# Designing a minibinder against YbjN

The target is the uncharacterized protein YbjN from Escherichia coli.

Target sequence: MTSLVVPGLDTLRQWLDDLGMSFFECDNCQALHLPHMQNFDGVFDAKIDLIDNTILFSAMAEVRPSAVLPLAADLSAINASSLTVKAFLDMQDDNLPKLVVCQSLSVMQGVTYEQFAWFVRQSEEQISMVILEANAHQLLLPTDDEGQNNVTENYFLH

Starting binder sequence: SLDPNSPEARQKRPRLRALARIFRVIREKFEEGRISAEKLERLFRNGEYLFNRRAEGLEAEETREAAREMRKVLRILERLR

In silico complex, binder last:
């Protein structure tokens, strides 16, 4: 169907079902959490929110504390590499720093199921690419410097 | 197959180049001893998933660089079994 709707949360639930995409909800968050995104290394939460007639697809990964400054320096390039991706650091005193990567879709004027489906599939892919690249450059947790080899993840060796 | 000048093909080609770079980076990090074999495998599986999504509908020629880099990592992982 190609009718335009301004979707509420029930519509998003139905549309995720139509996509064949599993989700779960928590009691207090009103987000649709995407467990298959948690299969990506470093991702501890991925979800779709509806906020002020905007659909927000976001994923969150924990950042190595030593990587906060290198990642902050890279954010400009990360955000410049895409017209639609937004990446930022979420710094809370009680928690490890988090990398948040997201895309949004305004639904104020209505969207079709096909527009939503495209948005979700493209968001999943683009967000996952950003997180994979950050992880490949060792910016995210979990680290494994105790795991494989001897030392020598240090920058002072010449 | 996709028209090479279509909007979809134009989006997929840069993403395949990015995957090729990522596979090369994780292989190099592993060879330098900076990531474990377990971390290499997890990152490889994530990249493989994205590669399979992006290669769908493209000619083998268009995916060649990313596939080559992906196979280099796979050969390392197979030796570690």
């Amino acid at each position: 169907m190609t009718s335009l709707v301004v979707p509420g949360l029930d519509t998003l639930r139905q549309w995720l079902d139509d996509l064949g995409m599993s989700f779960f909800e928590c009691d207090n968050c009103q987000a649709l959490h995407l467990p298959h995104m948690q299969n990506f290394d470093g991702v501890f939460d991925a979800k779709i929110d509806l906020i002020d007639n905007t659909i927000l697809f976001s994923a969150m990964a924990e950042v190595r504390p030593s990587a906060v400054l290198p990642l902050a320096a890279d954010l400009s390039a990360i955000n410049a590499s895409s017209l639609t991706v937004k990446a930022f650091l979420d710094m809370q005193d009680d928690n490890l720093p988090k990398l948040v990567v997201c895309q949004s879709l305004s639904v104020m004027q209505g969207v079709t199921y096909e527009q939503f489906a495209w948005f979700v599939r493209q968001s999943e892919e683009q967000i996952s690419m950003v997180i994979l690249e950050a992880n490949a450059h060792q910016l995210l947790l979990p680290t494994d410097d105790e795991g494989q080899n001897n030392v020598t993840e240090n920058y002072f060796l010449h | 197959s996709l028209d090479p000048n279509s909007p979809e093909a134009r989006q997929k080609r840069p993403r395949l180049r990015a995957l090729a770079r990522i596979f090369r980076v994780i292989r190099e990090k592993f060879e330098e001893g900076r990531i474990s074999a377990e971390k290499l495998e997890r990152l490889f599986r994530n990249g493989e998933y994205l590669f399979n999504r992006r290669a769908e509908g493209l000619e083998a020629e268009e995916t060649r660089e990313a596939a080559r880099e992906m196979r280099k990592v796979l050969r390392i992982l197979e030796r570690l079994r």

All structures and outcomes here are computed predictions, plausible but untested by experiment.

## Helix 1 and the loop beside target Gln138

Can the binder mutant Lys29Ala out-bind the starting design?

Prediction: Yes, it can. In binder helix 1, Lys29 rests against target Gln138, whereas alanine only grazes it, and binder Arg34 loses its backbone hydrogen bond to that glutamine. These losses do not explain the gain. The mutant becomes the working design, which each new mutant is built on and compared with.

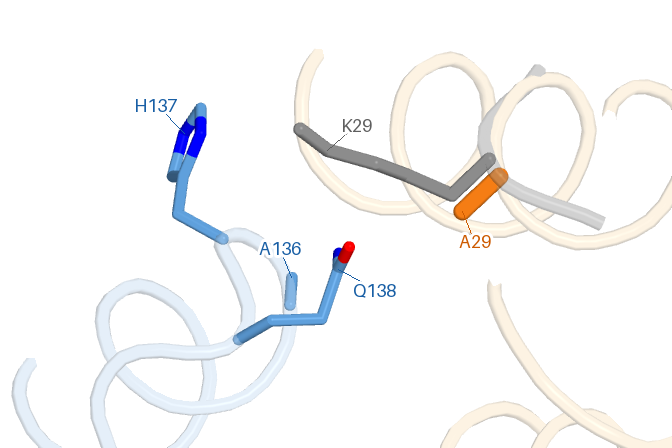
Lys29Ala beside target Ala136, His137 and Gln138, with the old side chain gray, the new one orange and target residues blue. Dashes in these pictures mark polar contacts in a single prediction; only those that persist from model to model count as bonds in the text.

Does Leu19Ile + Arg21Asn + Leu50Val gain or lose affinity?

Prediction: It loses a great deal, and no reliable bound arrangement emerges. In helix 1, Leu19 touches target Met129 and Arg21 forms a salt bridge with target Glu133. In helix 2, Leu50 nestles among target Phe40, Glu125, Ser128 and Met129. Reshaping the hydrophobic contacts and removing a charge pair may both hurt, but no swap can be singled out.

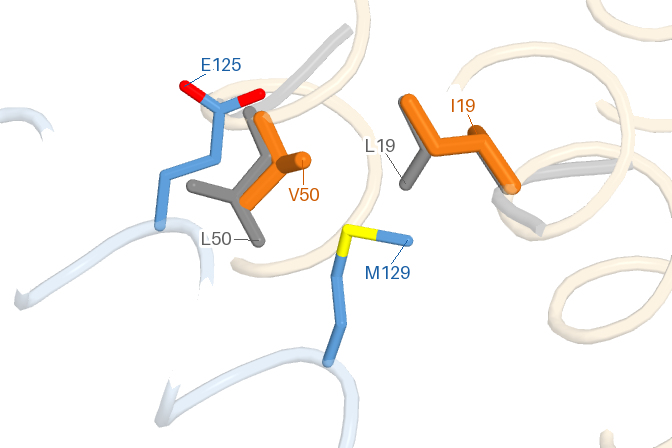
Leu50Val and Leu19Ile near target Glu125 and Met129, with the old binder overlaid on the new pose.

True or false: Arg34Asn strengthens binding?

Prediction: False; binding is essentially unchanged. The loop arginine hydrogen-bonds to target Gln138, while the shorter asparagine only brushes target Gln138 and Asp144. New hydrogen bonds from binder Ser36 to target Glu146 and Asn149 may compensate. The swap is not kept.

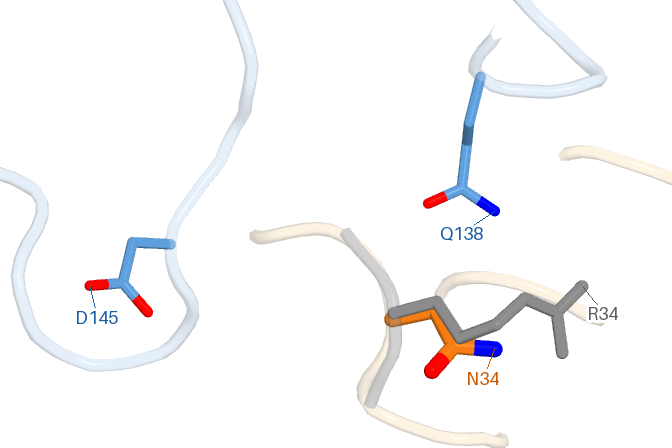
Arg34Asn with target Gln138 and Asp145.

## Helix 2 around target Asp41

Can Lys39Tyr + Arg42Tyr out-bind the working design?

Prediction: No, it falls far short, with no dependable complex. Both original helix 2 residues form salt bridges with target Asp41. Lys39 also hydrogen-bonds to the target's Asn135 and Pro142 backbone and lies against its Asp144. Bulky, uncharged rings probably suit this acidic patch poorly.

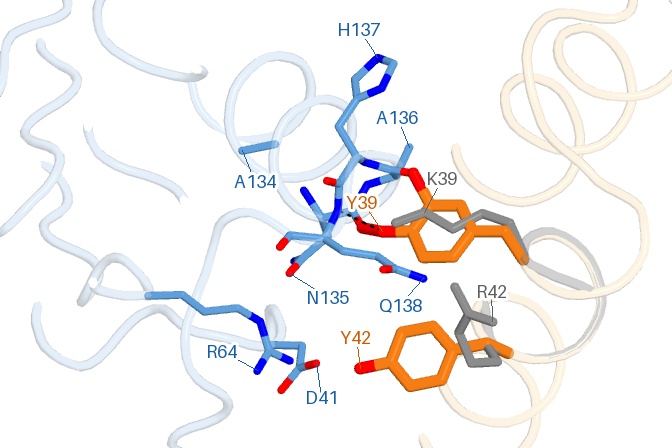
Lys39Tyr + Arg42Tyr near target Asp41, Arg64 and Asn135, with the old binder overlaid on the new pose.

Does Ile35Thr + Asn46Tyr raise or lower affinity?

Prediction: It lowers affinity sharply, leaving the binder's placement uncertain. Loop residue Ile35 leans on target Gln138. In helix 2, Asn46 hydrogen-bonds to the target backbone at Asn39 and Asp41 and touches target Phe40 and Leu132. A tyrosine ring probably cannot reproduce that compact amide's bonds, though the threonine could also contribute.

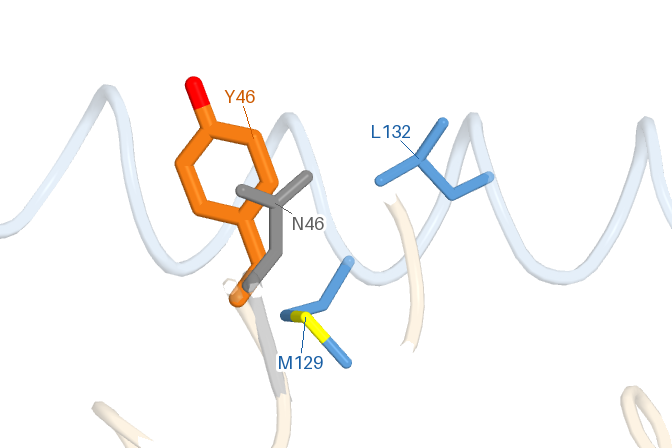
Asn46Tyr near target Met129 and Leu132, with the old binder overlaid on the new pose.

True or false: Ile35Met + Lys39Glu strengthens binding?

Prediction: False; binding gets weaker. Methionine preserves the loop's contact with target Gln138. Glutamate gives up the lysine's salt bridge and hydrogen bonds and sets a negative charge beside target Asp41, while binder Ser36 loses a hydrogen bond to target Asp144. Charge repulsion is a plausible cause, although the swaps are not separated here.

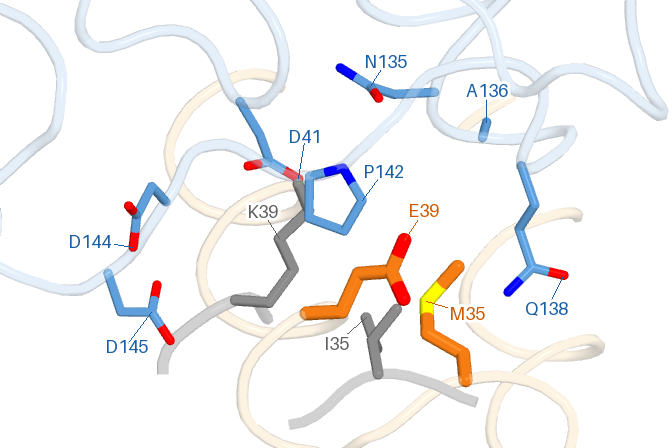
Ile35Met + Lys39Glu among target Asp41, Asn135, Gln138, Pro142 and Asp144.

## Around binder positions 29 and 46

Can Ala29Tyr bind more tightly than the working design?

Prediction: No, it falls short. The ring reaches from helix 1 to lie against target His137 and Gln138, where alanine only skims Gln138. Meanwhile, binder Val25 loses its own contact with target His137. The added bulk may disturb neighboring packing more than it helps.

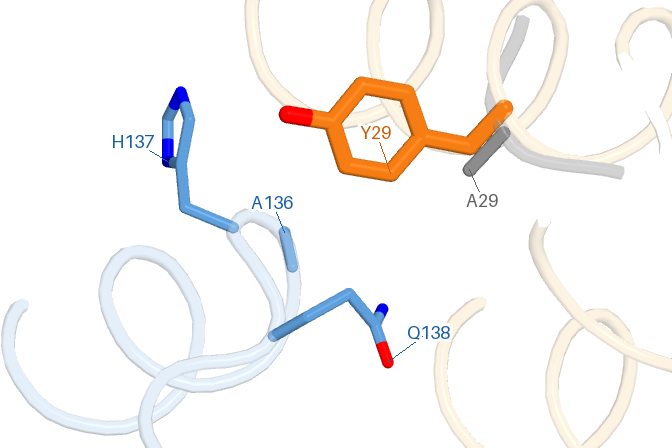
Ala29Tyr beside target Ala136, His137 and Gln138.

Does Ala29Asp + Lys72Arg gain or lose affinity?

Prediction: It loses heavily, and no convincing binding mode appears. Ala29 sits at the edge of target Gln138, while Lys72, in helix 3, has no lasting target contact. Aspartate is a poor helix former and costly to shield from water, which may matter, but its effect is not isolated.

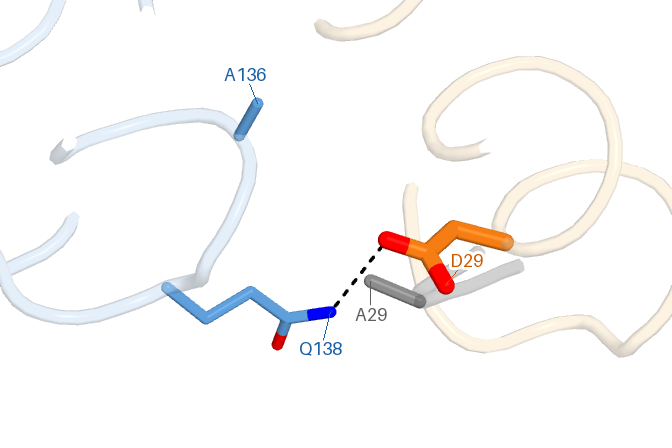
Ala29Asp beside target Ala136 and Gln138.

True or false: Ala29Leu improves binding?

Prediction: False; binding gets much weaker. Leucine only skims target Ala136 and Gln138. Binder Val25 comes away from target Ala136 and His137, and binder Lys39 loses its bond to the target's Pro142 backbone. Position 29 seems to favor a small residue, though size alone cannot explain why leucine fares worse than tyrosine.

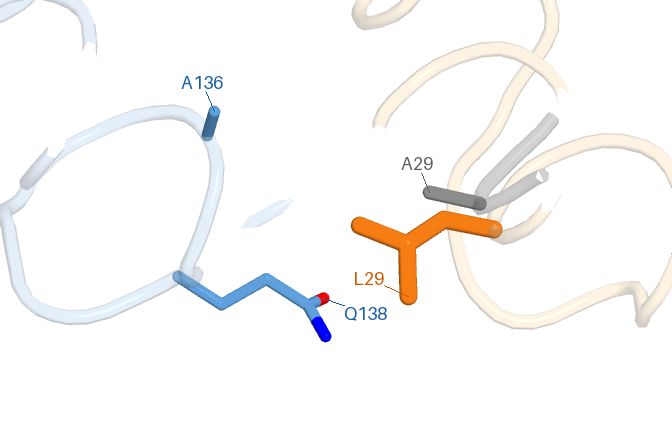
Ala29Leu next to target Ala136 and Gln138.

Can Asn46Tyr alone out-bind the working design?

Prediction: No, it falls far short, and the binder finds no trustworthy position. This helix 2 swap is therefore damaging even without Ile35Thr. The likely reason is that asparagine fits beside target Phe40 and Leu132 while bonding to the target backbone, a geometry that a large ring would struggle to match.

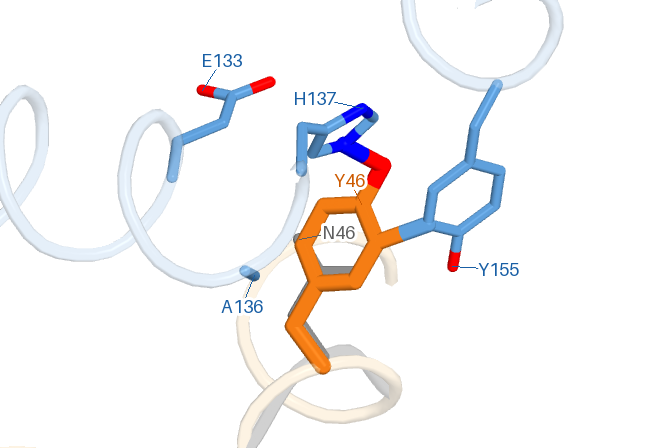
Asn46Tyr near target Glu133, Ala136, His137 and Tyr155, with the old binder overlaid on the new pose.

## The rim near target Glu125 and Gln126

Does Gln11Glu + Pro14Arg + Glu38Gly raise or lower affinity?

Prediction: It raises affinity slightly. None of the old residues holds a steady target contact. In helix 1, Glu11 now grazes target Gln126 and Arg14 grazes target Ser81; in helix 2, Gly38 just reaches target Glu146. Binder Arg53 gains a salt bridge with target Glu125. That bridge, or removing a proline from a helix, may help, but credit cannot be assigned. All three swaps join the working design.

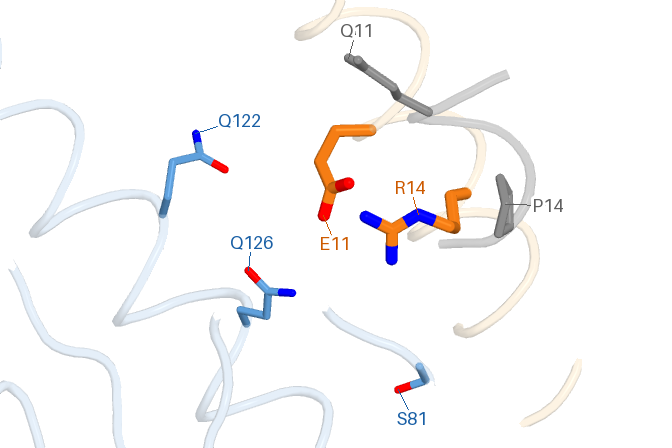
Gln11Glu and Pro14Arg with target Ser81, Gln122 and Gln126.

True or false: Arg54Ile + Thr63Arg strengthens binding?

Prediction: True, binding improves. Position 54 in helix 2 trades a salt bridge with target Glu125 for packing against it, while position 63 in helix 3 stays off the interface. Binder Glu8 now meets target Trp118, and binder Arg34 and Arg53 gain hydrogen bonds to the target's Gln138 and Arg121 backbone, respectively. The binder may sit better overall, through either swap or both. Both are carried forward.

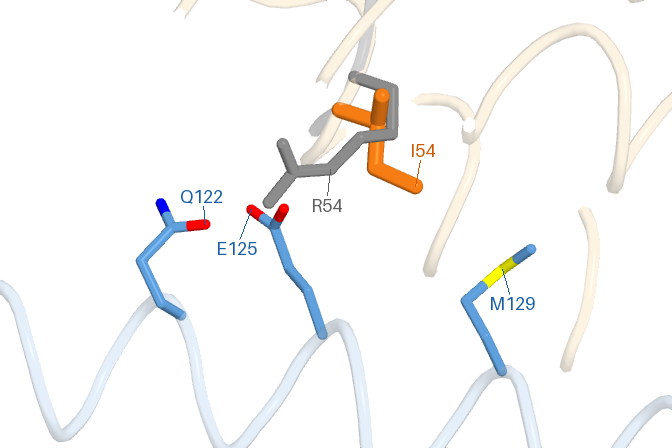
Arg54Ile near target Gln122, Glu125 and Met129.

Can Arg15Met out-bind the working design?

Prediction: No, it ties. In helix 1, Arg15 hydrogen-bonds to target Gln122, pairs with target Glu125 and touches target Gln126. Methionine instead settles against target Met129, as does binder Ala18. Hydrophobic contact apparently offsets the lost polar bonds. Arginine stays.

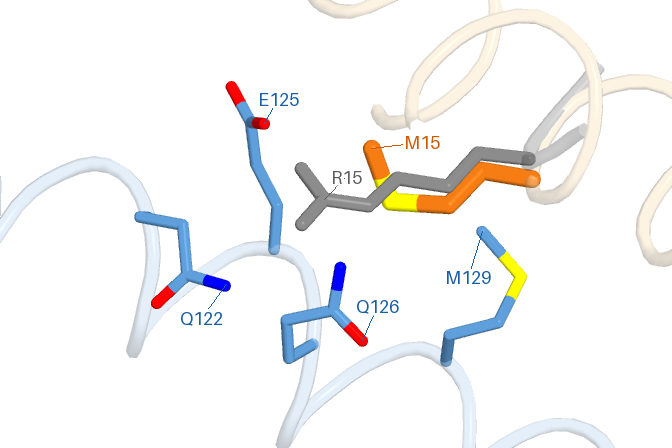
Arg15Met among target Gln122, Glu125, Gln126 and Met129.

Does Arg13Met gain or lose affinity?

Prediction: Neither; affinity is about the same. This helix 1 position makes no sustained target contact with either side chain, and the contacts gained and lost elsewhere seem to balance. The swap is left out.

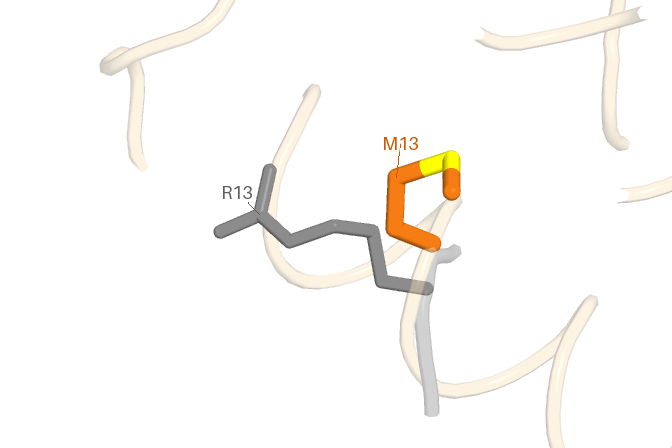
Arg13Met, with no target residue close enough to draw.

## The loop and its flanking helices

True or false: Lys39Glu alone strengthens binding?

Prediction: False; binding gets weaker. The helix 2 lysine's network with target Asp41, Asn135, Pro142 and Asp144 disappears. Glutamate finds a salt bridge with target Arg64 but sits near the like charge of target Glu153, and binder Ser36 loses its hydrogen bonds to target Asp144. This supports the inference that the patch prefers a positive side chain.

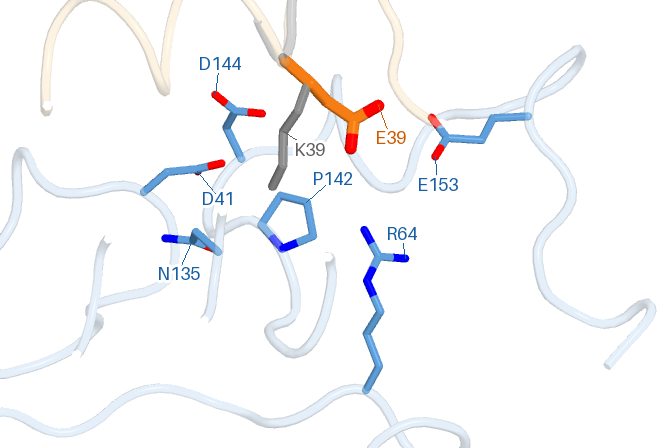
Lys39Glu among target Asp41, Arg64, Asn135, Asp144 and Glu153.

Can Arg34Val bind more tightly than the working design?

Prediction: No, it ties. The loop exchanges a hydrogen bond to target Gln138 for hydrophobic contact with target Val151. Since asparagine also makes little difference, the arginine's bond looks dispensable. The working design is unchanged.

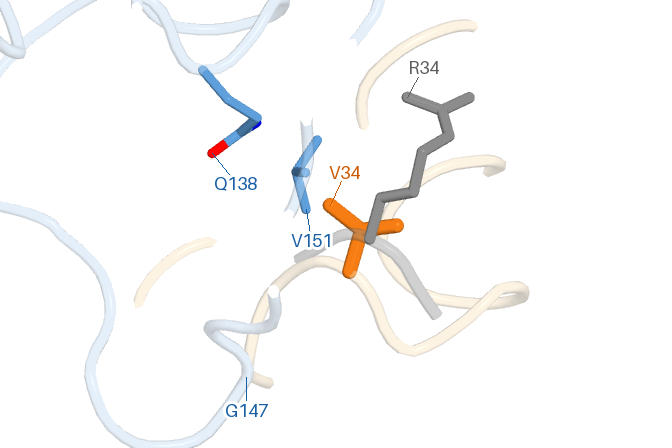
Arg34Val with target Gln138, Gly147 and Val151.

Does Glu11Ser + Ile26Ala raise or lower affinity?

Prediction: It lowers affinity. In helix 1, Glu11 only brushes target Gln126, while Ile26 presses on target Ala136; neither replacement keeps a steady contact. Binder Leu43 also shifts from target Leu132 to target Ala136. Lost hydrophobic bulk may loosen the fit, though the serine cannot be ruled out.

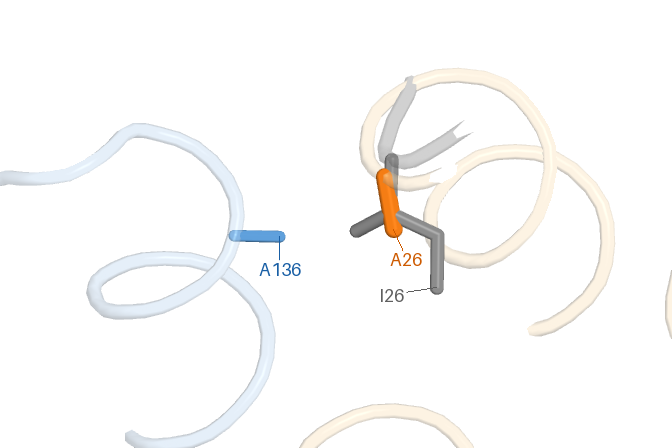
Ile26Ala with target Ala136.

True or false: Ile22Asn + Arg53Tyr improves binding?

Prediction: False; binding gets far weaker, with no credible docking. Ile22 in helix 1 lies against target Leu132 and Glu133. Arg53 in helix 2 forms salt bridges with target Glu124 and Glu125 and bonds to the target's Arg121 backbone. Making a hydrophobic contact polar and removing a complementary charge could each be costly.

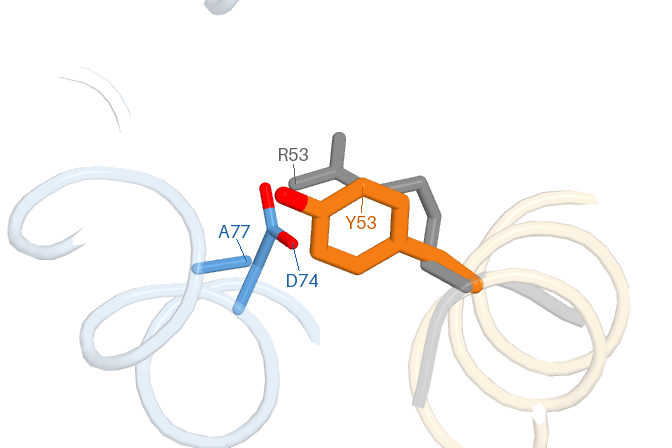
Arg53Tyr near target Asp74 and Ala77, with the old binder overlaid on the new pose.

Can Ala55Ser out-bind the working design?

Prediction: No, it ties. Neither residue at this helix 2 position engages the target consistently. Backbone hydrogen bonds rearrange around target Asp144 and Asp145 with no evident net effect, and alanine stays.

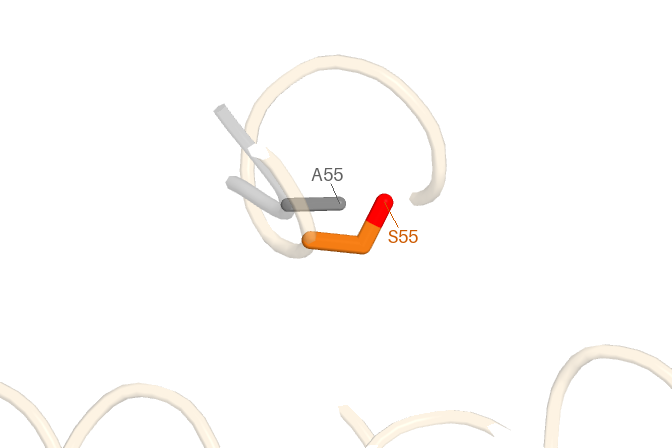
Ala55Ser, with no target residue near enough to show.

## The whole interface

The best design carries Gln11Glu + Pro14Arg + Lys29Ala + Glu38Gly + Arg54Ile + Thr63Arg and is predicted to bind far better than the start.

Final sequence: SLDPNSPEAREKRRRLRALARIFRVIREAFEEGRISAGKLERLFRNGEYLFNRIAEGLEAEERREAAREMRKVLRILERLR

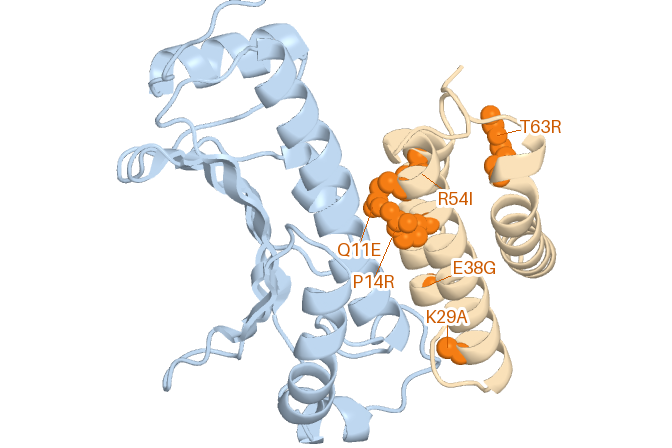
The final complex, with the target pale blue, the binder pale orange and side chains that differ from the start as orange spheres.

What does YbjN want from a binder?

The predictions favor positive charges facing the target's acidic patches: binder Lys39 and Arg42 at target Asp41, and binder Arg53 at target Glu124 and Glu125. They also favor a compact amide, binder Asn46, against the target backbone. Hydrophobic binder residues Leu19, Ile22, Val25, Ile26, Leu43 and Leu50 cover target Phe40, Met129, Leu132 and Ala136. Single swaps support Lys39 and Asn46; the case for the others rests on combined swaps or contacts alone.

Alanine is the best residue tried at binder position 29, while positions 13, 15, 34 and 55 tolerate the replacements tested. The predictions argue against larger side chains at 29, a negative charge at 39, tyrosine at 46 and, less certainly, making the hydrophobic face smaller or more polar.